# Substitutions in a minibinder against a Desulfurococcus MarR regulatory protein

Target, the MarR protein or a domain of it: MGENIKLVEFIDEKGVTIHELASRMGLSPRTIKRYLRELEEKGLVESRDGLYLLTPVGVKFKKALEVVKSRKEASPYIVTDPFRGNIVPLSFKNYRQLLAIIENELVDKKILDEHVRKYLIEWVKTSIGDEYLVYLLENNIVKNVDDLKEYLSMILKTIEG

Starting binder: MTDSEINREYGASVSEEQRQKNYKAIETAAENTDDKELVQQMYDALENEGYERFGALFFQYVQ

The site combines a target helix carrying R96, Q97, A100, I101 and N104 with loops around P89 and L106. Initially, binder Y10, Y51 and E52 meet the P89 loop, Q18, K21 and F54 meet the L106 loop, and F58, F59 and V62 lie against the helix. Throughout, residues numbered up to 63 are the binder's, and those from 84 upward are the target's.

All structures here are computed, and every effect on binding is a prediction, not a measurement. Each variant is built on and compared with the template, the best design so far.

## K21→Y and F59→Y

Problem: What do K21→Y and F59→Y do to predicted affinity?

Solution: They lower it. Y21 packs against target D108, giving up the salt bridge to E105. Y59 hydrogen-bonds to the S91 backbone but leaves L90 and F92. The binder shifts, and Y10 loses its contacts. The starting design remains the template.

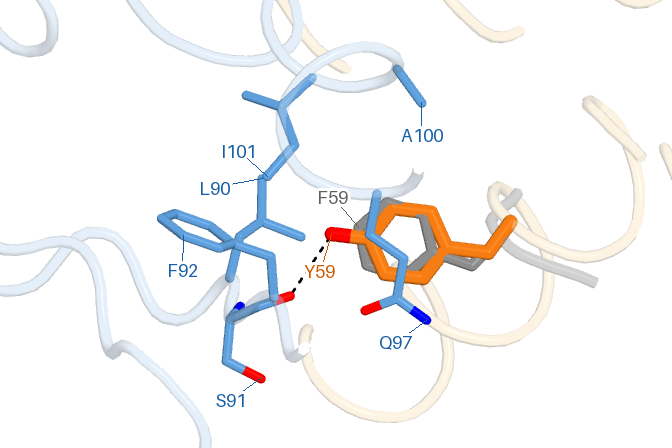
F59→Y, with the old side chain gray, the new one orange, and target residues including L90, S91 and F92 blue. Here and below, any dashes link polar atoms that lie close in one sampled model; the description keeps to bonds found in a majority of the models.

## I6→V and Q18→W

Problem: Is the I6→V, Q18→W variant predicted to bind more tightly or more loosely than the template?

Solution: Far more loosely, with no reliable placement on the target. I6 has no steady contact to lose, whereas Q18 hydrogen-bonds to the backbone of target E105 and D108. A bulky indole probably cannot stand in for that amide.

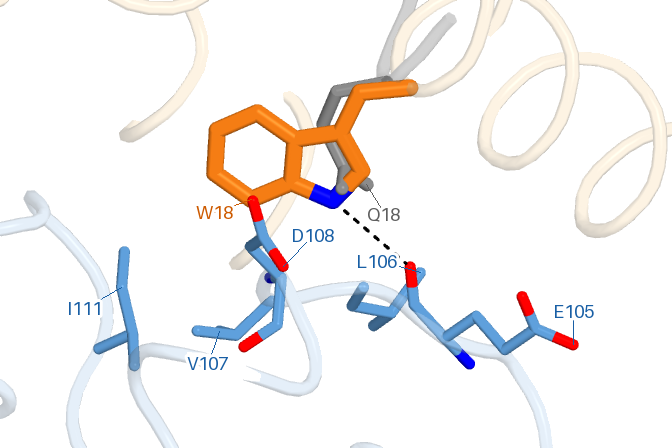
Q18→W beside target E105, L106 and D108.

## Y10→Q and F59→L

Problem: Pick the word for predicted binding with Y10→Q and F59→L: stronger or weaker?

Solution: Neither; about equal, so the template stays. Q10 loses the ring's packing against target V88 and P89, while L59 preserves hydrophobic contact with L90 and I101. New packing elsewhere, including A25 against N104, may offset the loss.

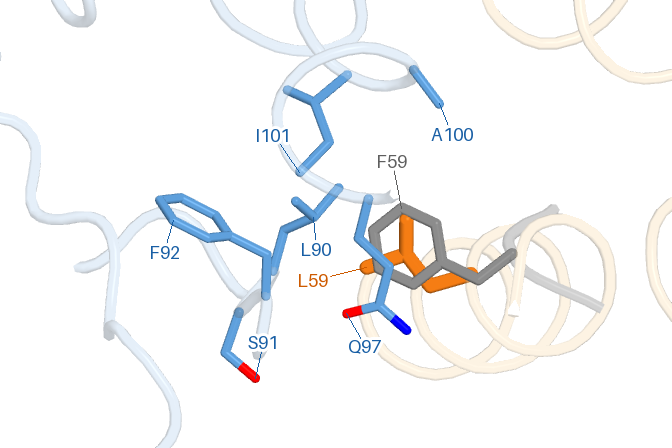
F59→L among target L90, Q97 and I101.

## Q18→Y and F59→T

Problem: Do Q18→Y and F59→T make the modeled association less stable?

Solution: Yes, it becomes less stable. Y18 hydrogen-bonds to target D108 but no longer to the E105 backbone. T59 retains Q97 while losing L90, F92 and I101, and the backbone bond between E52 and P89 disappears. Either substitution could be responsible.

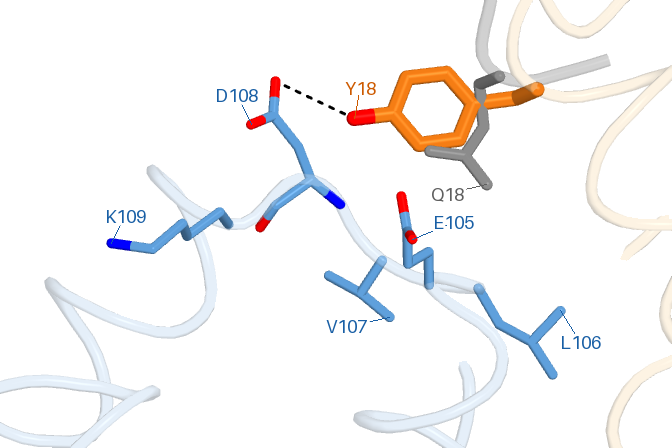
Q18→Y beside target E105, V107 and D108.

## Y51→N and F59→L

Problem: How do Y51→N and F59→L affect computed affinity?

Solution: They leave it about unchanged, and neither is kept. N51 only grazes target P89, giving up tyrosine's contacts with V88, L90 and L106. In a shifted pose, L59 still meets Q97 and I101. The aromatic rings at these positions appear dispensable.

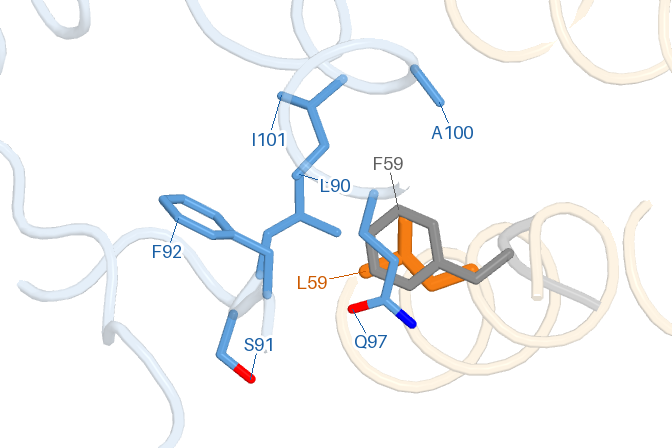
F59→L near target Q97, A100 and I101.

## N7→W and K21→T

Problem: Should we expect tighter or looser binding with N7→W and K21→T?

Solution: Much looser binding is predicted. N7 rests against target P89, whereas W7 merely brushes I87. T21 still touches E105 but has no charge for a salt bridge, a plausible part of the cost.

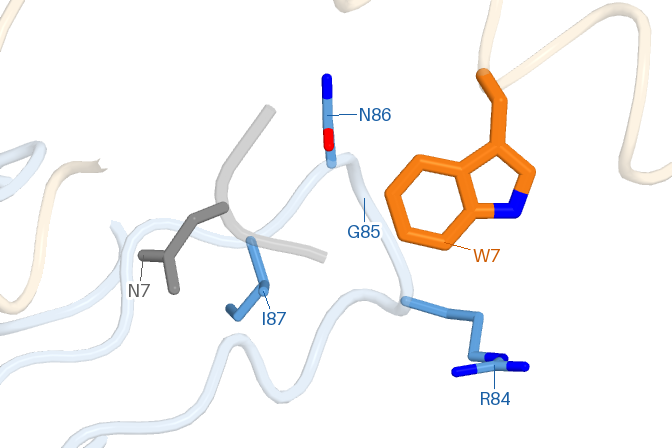
N7→W near target R84, N86 and I87, with the old binder laid onto the new pose.

## Q18→H and V62→Y

Problem: Is modeled binding stronger or weaker with Q18→H and V62→Y?

Solution: Far weaker, and the binder's position becomes uncertain. Histidine may fail to reach the backbone that Q18 holds, and tyrosine may be too large for the place V62 occupies against target R96 and A100.

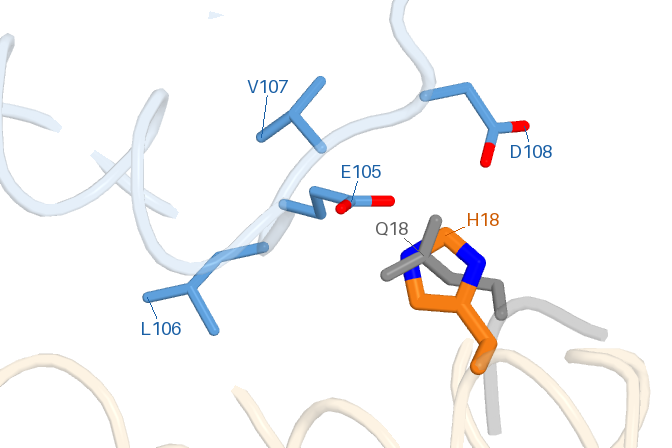
Q18→H beside target E105 through D108.

## I6→T and Q63→I

Problem: Are I6→T and Q63→I predicted to destabilize the complex?

Solution: Yes, it is less stable. Neither position touches the target steadily before or after, so the contacts do not explain this result.

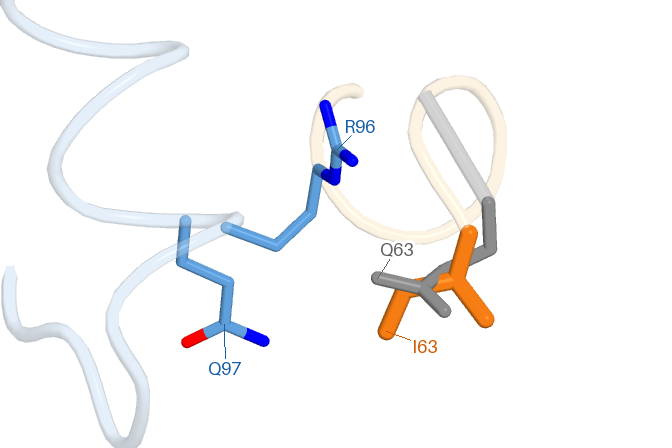
Q63→I near target R96 and Q97.

## Y10→I and Q18→F

Problem: What happens to predicted affinity with Y10→I and Q18→F?

Solution: It falls sharply, and no dependable pose emerges. Phenylalanine's side chain cannot make the hydrogen bonds of Q18, and isoleucine may cover target V88 and P89 less well than Y10 does.

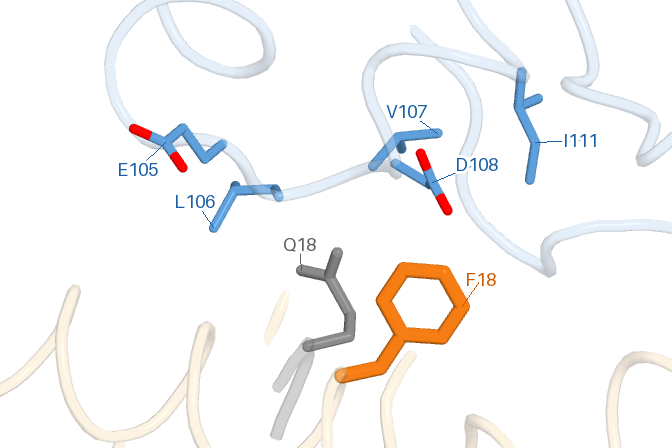
Q18→F near target E105 and D108, with the variant laid onto the template's pose.

## S13→D and A25→Y

Problem: Does the S13→D, A25→Y variant bind more tightly or more loosely in the model?

Solution: Far more loosely, without a trustworthy pose. In the template, the S13 backbone hydrogen-bonds to target R84, and A25 just reaches N104 and L106. Tyrosine may overcrowd that gap, although aspartate could also contribute.

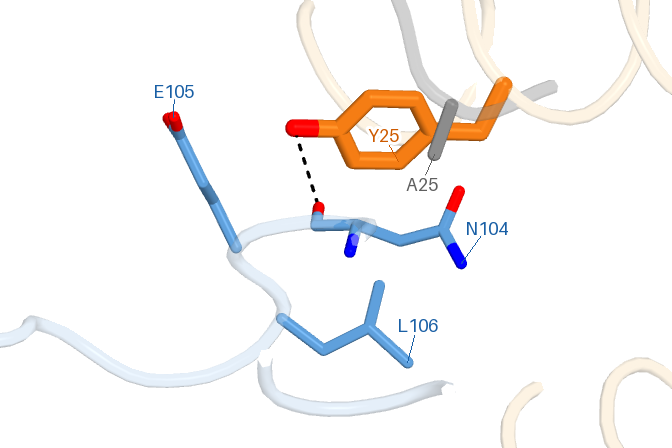
A25→Y facing target N104, E105 and L106.

## Y51→M and F59→S

Problem: Which describes predicted binding with Y51→M and F59→S: stronger or weaker?

Solution: Stronger, and this variant becomes the template. M51 packs against target P89 and L90, dropping tyrosine's contacts with V88 and L106. S59 only skims S91 and Q97, but A25, F58 and V62 gain packing against N104, A100 and Q97, respectively. Smaller side chains may let the binder settle against the target helix. However, the same gains accompany Q18→Y with F59→T, so they are not the whole explanation, and neither substitution can be credited alone.

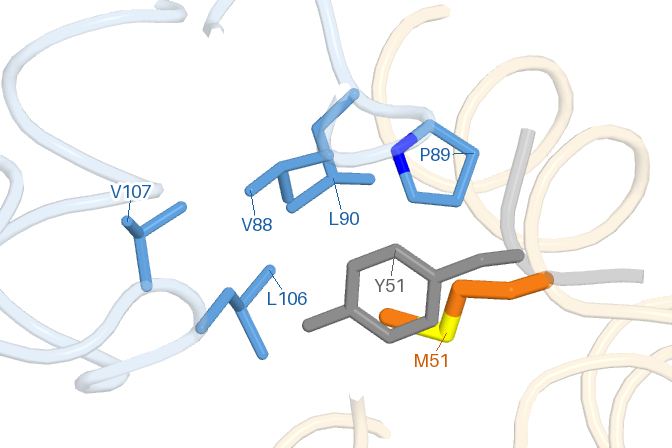
Y51→M beside target V88, P89 and L90.

## Q18→Y and N22→L

Problem: Do Q18→Y and N22→L make the computed association less stable?

Solution: Yes, much less stable, with no reliable pose. In the new template, Q18 hydrogen-bonds to the backbone of target E105 and L106, and N22 lightly touches L106. Replacing both amides probably spoils the fit to this loop.

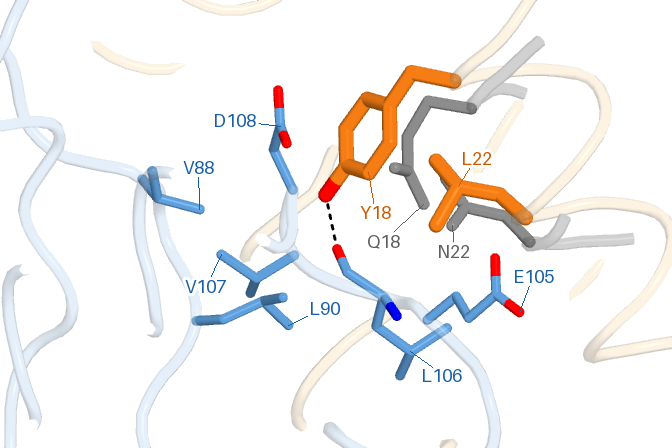
Q18→Y and N22→L near target E105, L106 and V107.

## K21→E and M51→Y

Problem: What do K21→E and M51→Y do to expected affinity?

Solution: They lower it greatly, leaving the pose unresolved. E21 puts a negative charge where lysine pairs with target E105, likely turning attraction into repulsion. Y51 also restores bulk near P89 and L90.

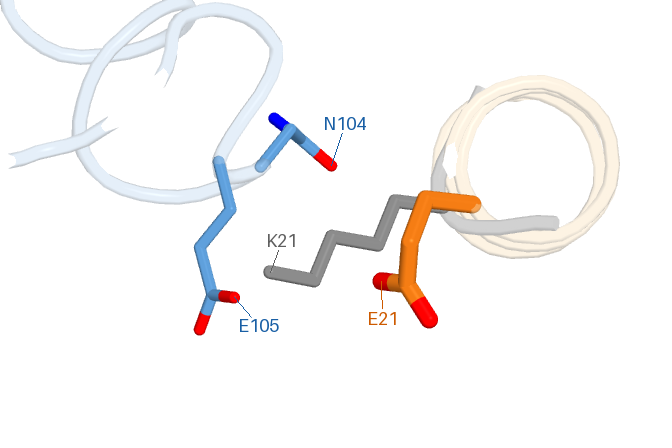
K21→E near target N104 and E105, with the variant laid onto the template's pose.

## N22→L and K24→R

Problem: With N22→L and K24→R, is predicted binding tighter or looser than the template's?

Solution: Looser. Position 22 still only grazes target L106, and position 24 still has no steady contact. The cost may be indirect, since F54 loses L106, F58 loses N104, and Q63 loses its backbone bond to Q97.

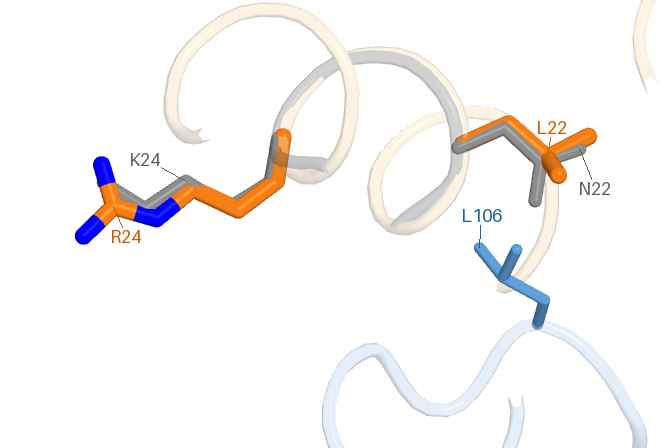
N22→L and K24→R with target L106.

## T28→Q and S59→Y

Problem: Choose the word for computed binding with T28→Q and S59→Y: stronger or weaker?

Solution: Weaker. Position 28 remains at the fringe of target N104. Y59 bonds to the S91 backbone and packs against Q97 and I101, but A25, F58 and V62 lose their recently gained packing. The ring may prop its neighbors away from the target helix.

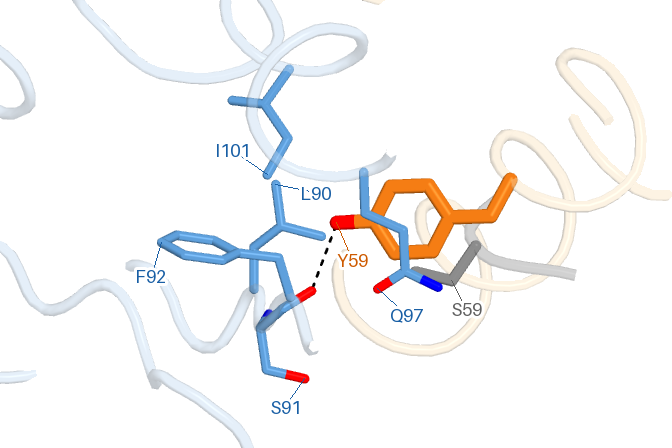
S59→Y among target S91, Q97 and I101.

## Q18→N and F58→Y

Problem: Is the modeled complex less stable with Q18→N and F58→Y?

Solution: Yes, far less, and no convincing pose remains. Asparagine keeps the amide but is a carbon shorter, so it may miss the target backbone. Y58 adds a hydroxyl that may fit poorly where F58 meets A100, N104 and L106.

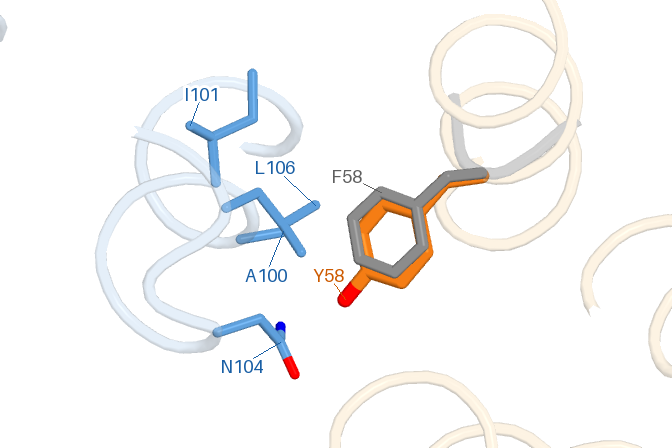
F58→Y near target A100, N104 and L106, with the variant laid onto the template's pose.

## Q18→V and M51→Y

Problem: How does predicted affinity respond to Q18→V and M51→Y?

Solution: It drops steeply, and the binder cannot be placed with confidence. Valine's side chain cannot hydrogen-bond to target E105 or L106, while a rigid ring replaces flexible methionine beside P89. Both may matter.

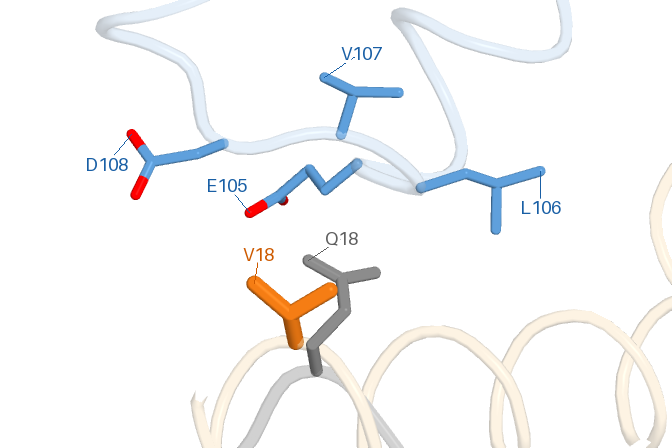
Q18→V beside target E105 and L106.

## S4→A and E52→V

Problem: Is the S4→A, E52→V variant expected to bind more tightly or more loosely?

Solution: More tightly, and it becomes the template. E52 hardly reaches target P89, whereas V52 packs against it, plausibly because a nonpolar side chain suits the proline ring. I6 gains packing against I87 and P89, and S13 against R84. Position 4 has no steady contact either way, but alanine may stabilize its helix, so the credit cannot be assigned.

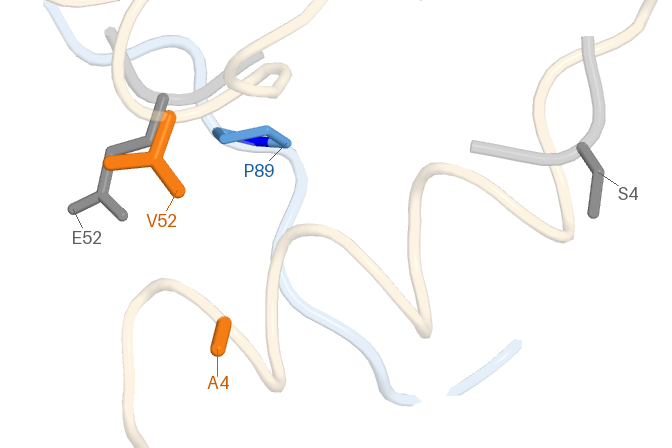
E52→V and S4→A with target P89.

## M51→Y and V62→L

Problem: Do M51→Y and V62→L make predicted binding stronger or weaker?

Solution: Much weaker, so the template stays. Y51 keeps contact with target P89, but L62 loses R96. Elsewhere, I6 leaves P89, F58 leaves A100, and S59 loses a hydrogen bond to the S91 backbone. The larger side chains may disturb the seating of their shared helix.

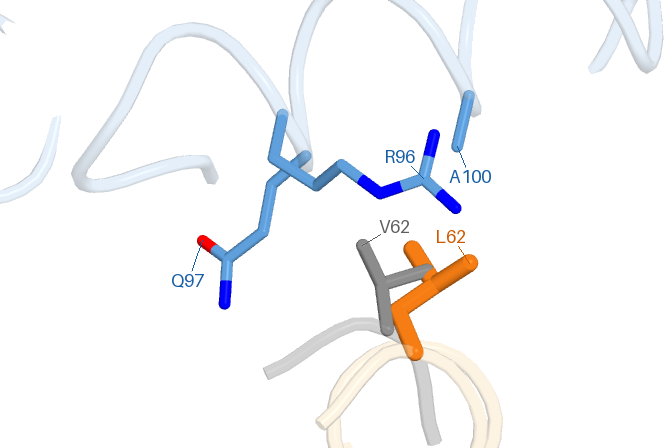
V62→L against target R96, Q97 and A100.

## The resulting design

The best design carries S4→A, Y51→M, E52→V and F59→S. It is predicted to bind far better than the start, with a confidently modeled interface.

Its sequence: MTDAEINREYGASVSEEQRQKNYKAIETAAENTDDKELVQQMYDALENEGMVRFGALFSQYVQ

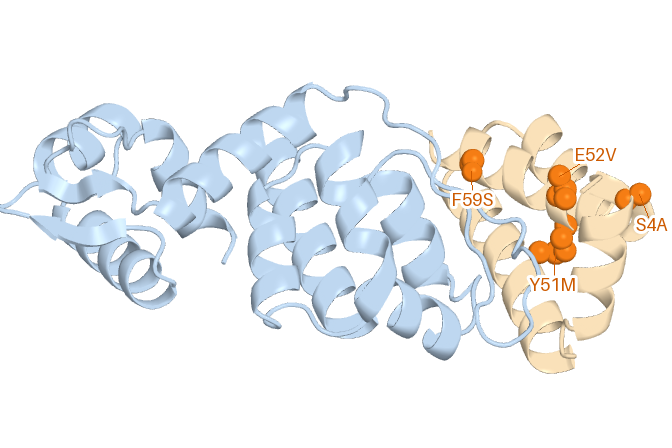
The whole final complex, with the target pale blue, the binder pale orange, and side chains that differ from the start as orange spheres.

## What this target wants from a binder

At the target's L106 loop, the predictions favor polar partners: glutamine at binder position 18 for the backbone, and lysine at 21 for the charge of E105. Around target P89, they favor nonpolar packing from I6, Y10, M51 and V52. Along the target helix and neighboring L106, they favor aromatic F54 and F58 alongside compact A25, S59 and V62, with serine also bonding to the S91 backbone.

Because substitutions come in pairs, advice about any single position is an inference. With that caution, the predictions argue against replacing Q18, removing or reversing the charge of K21, enlarging A25 or V62, and introducing tyrosine at 51, 58 or 59.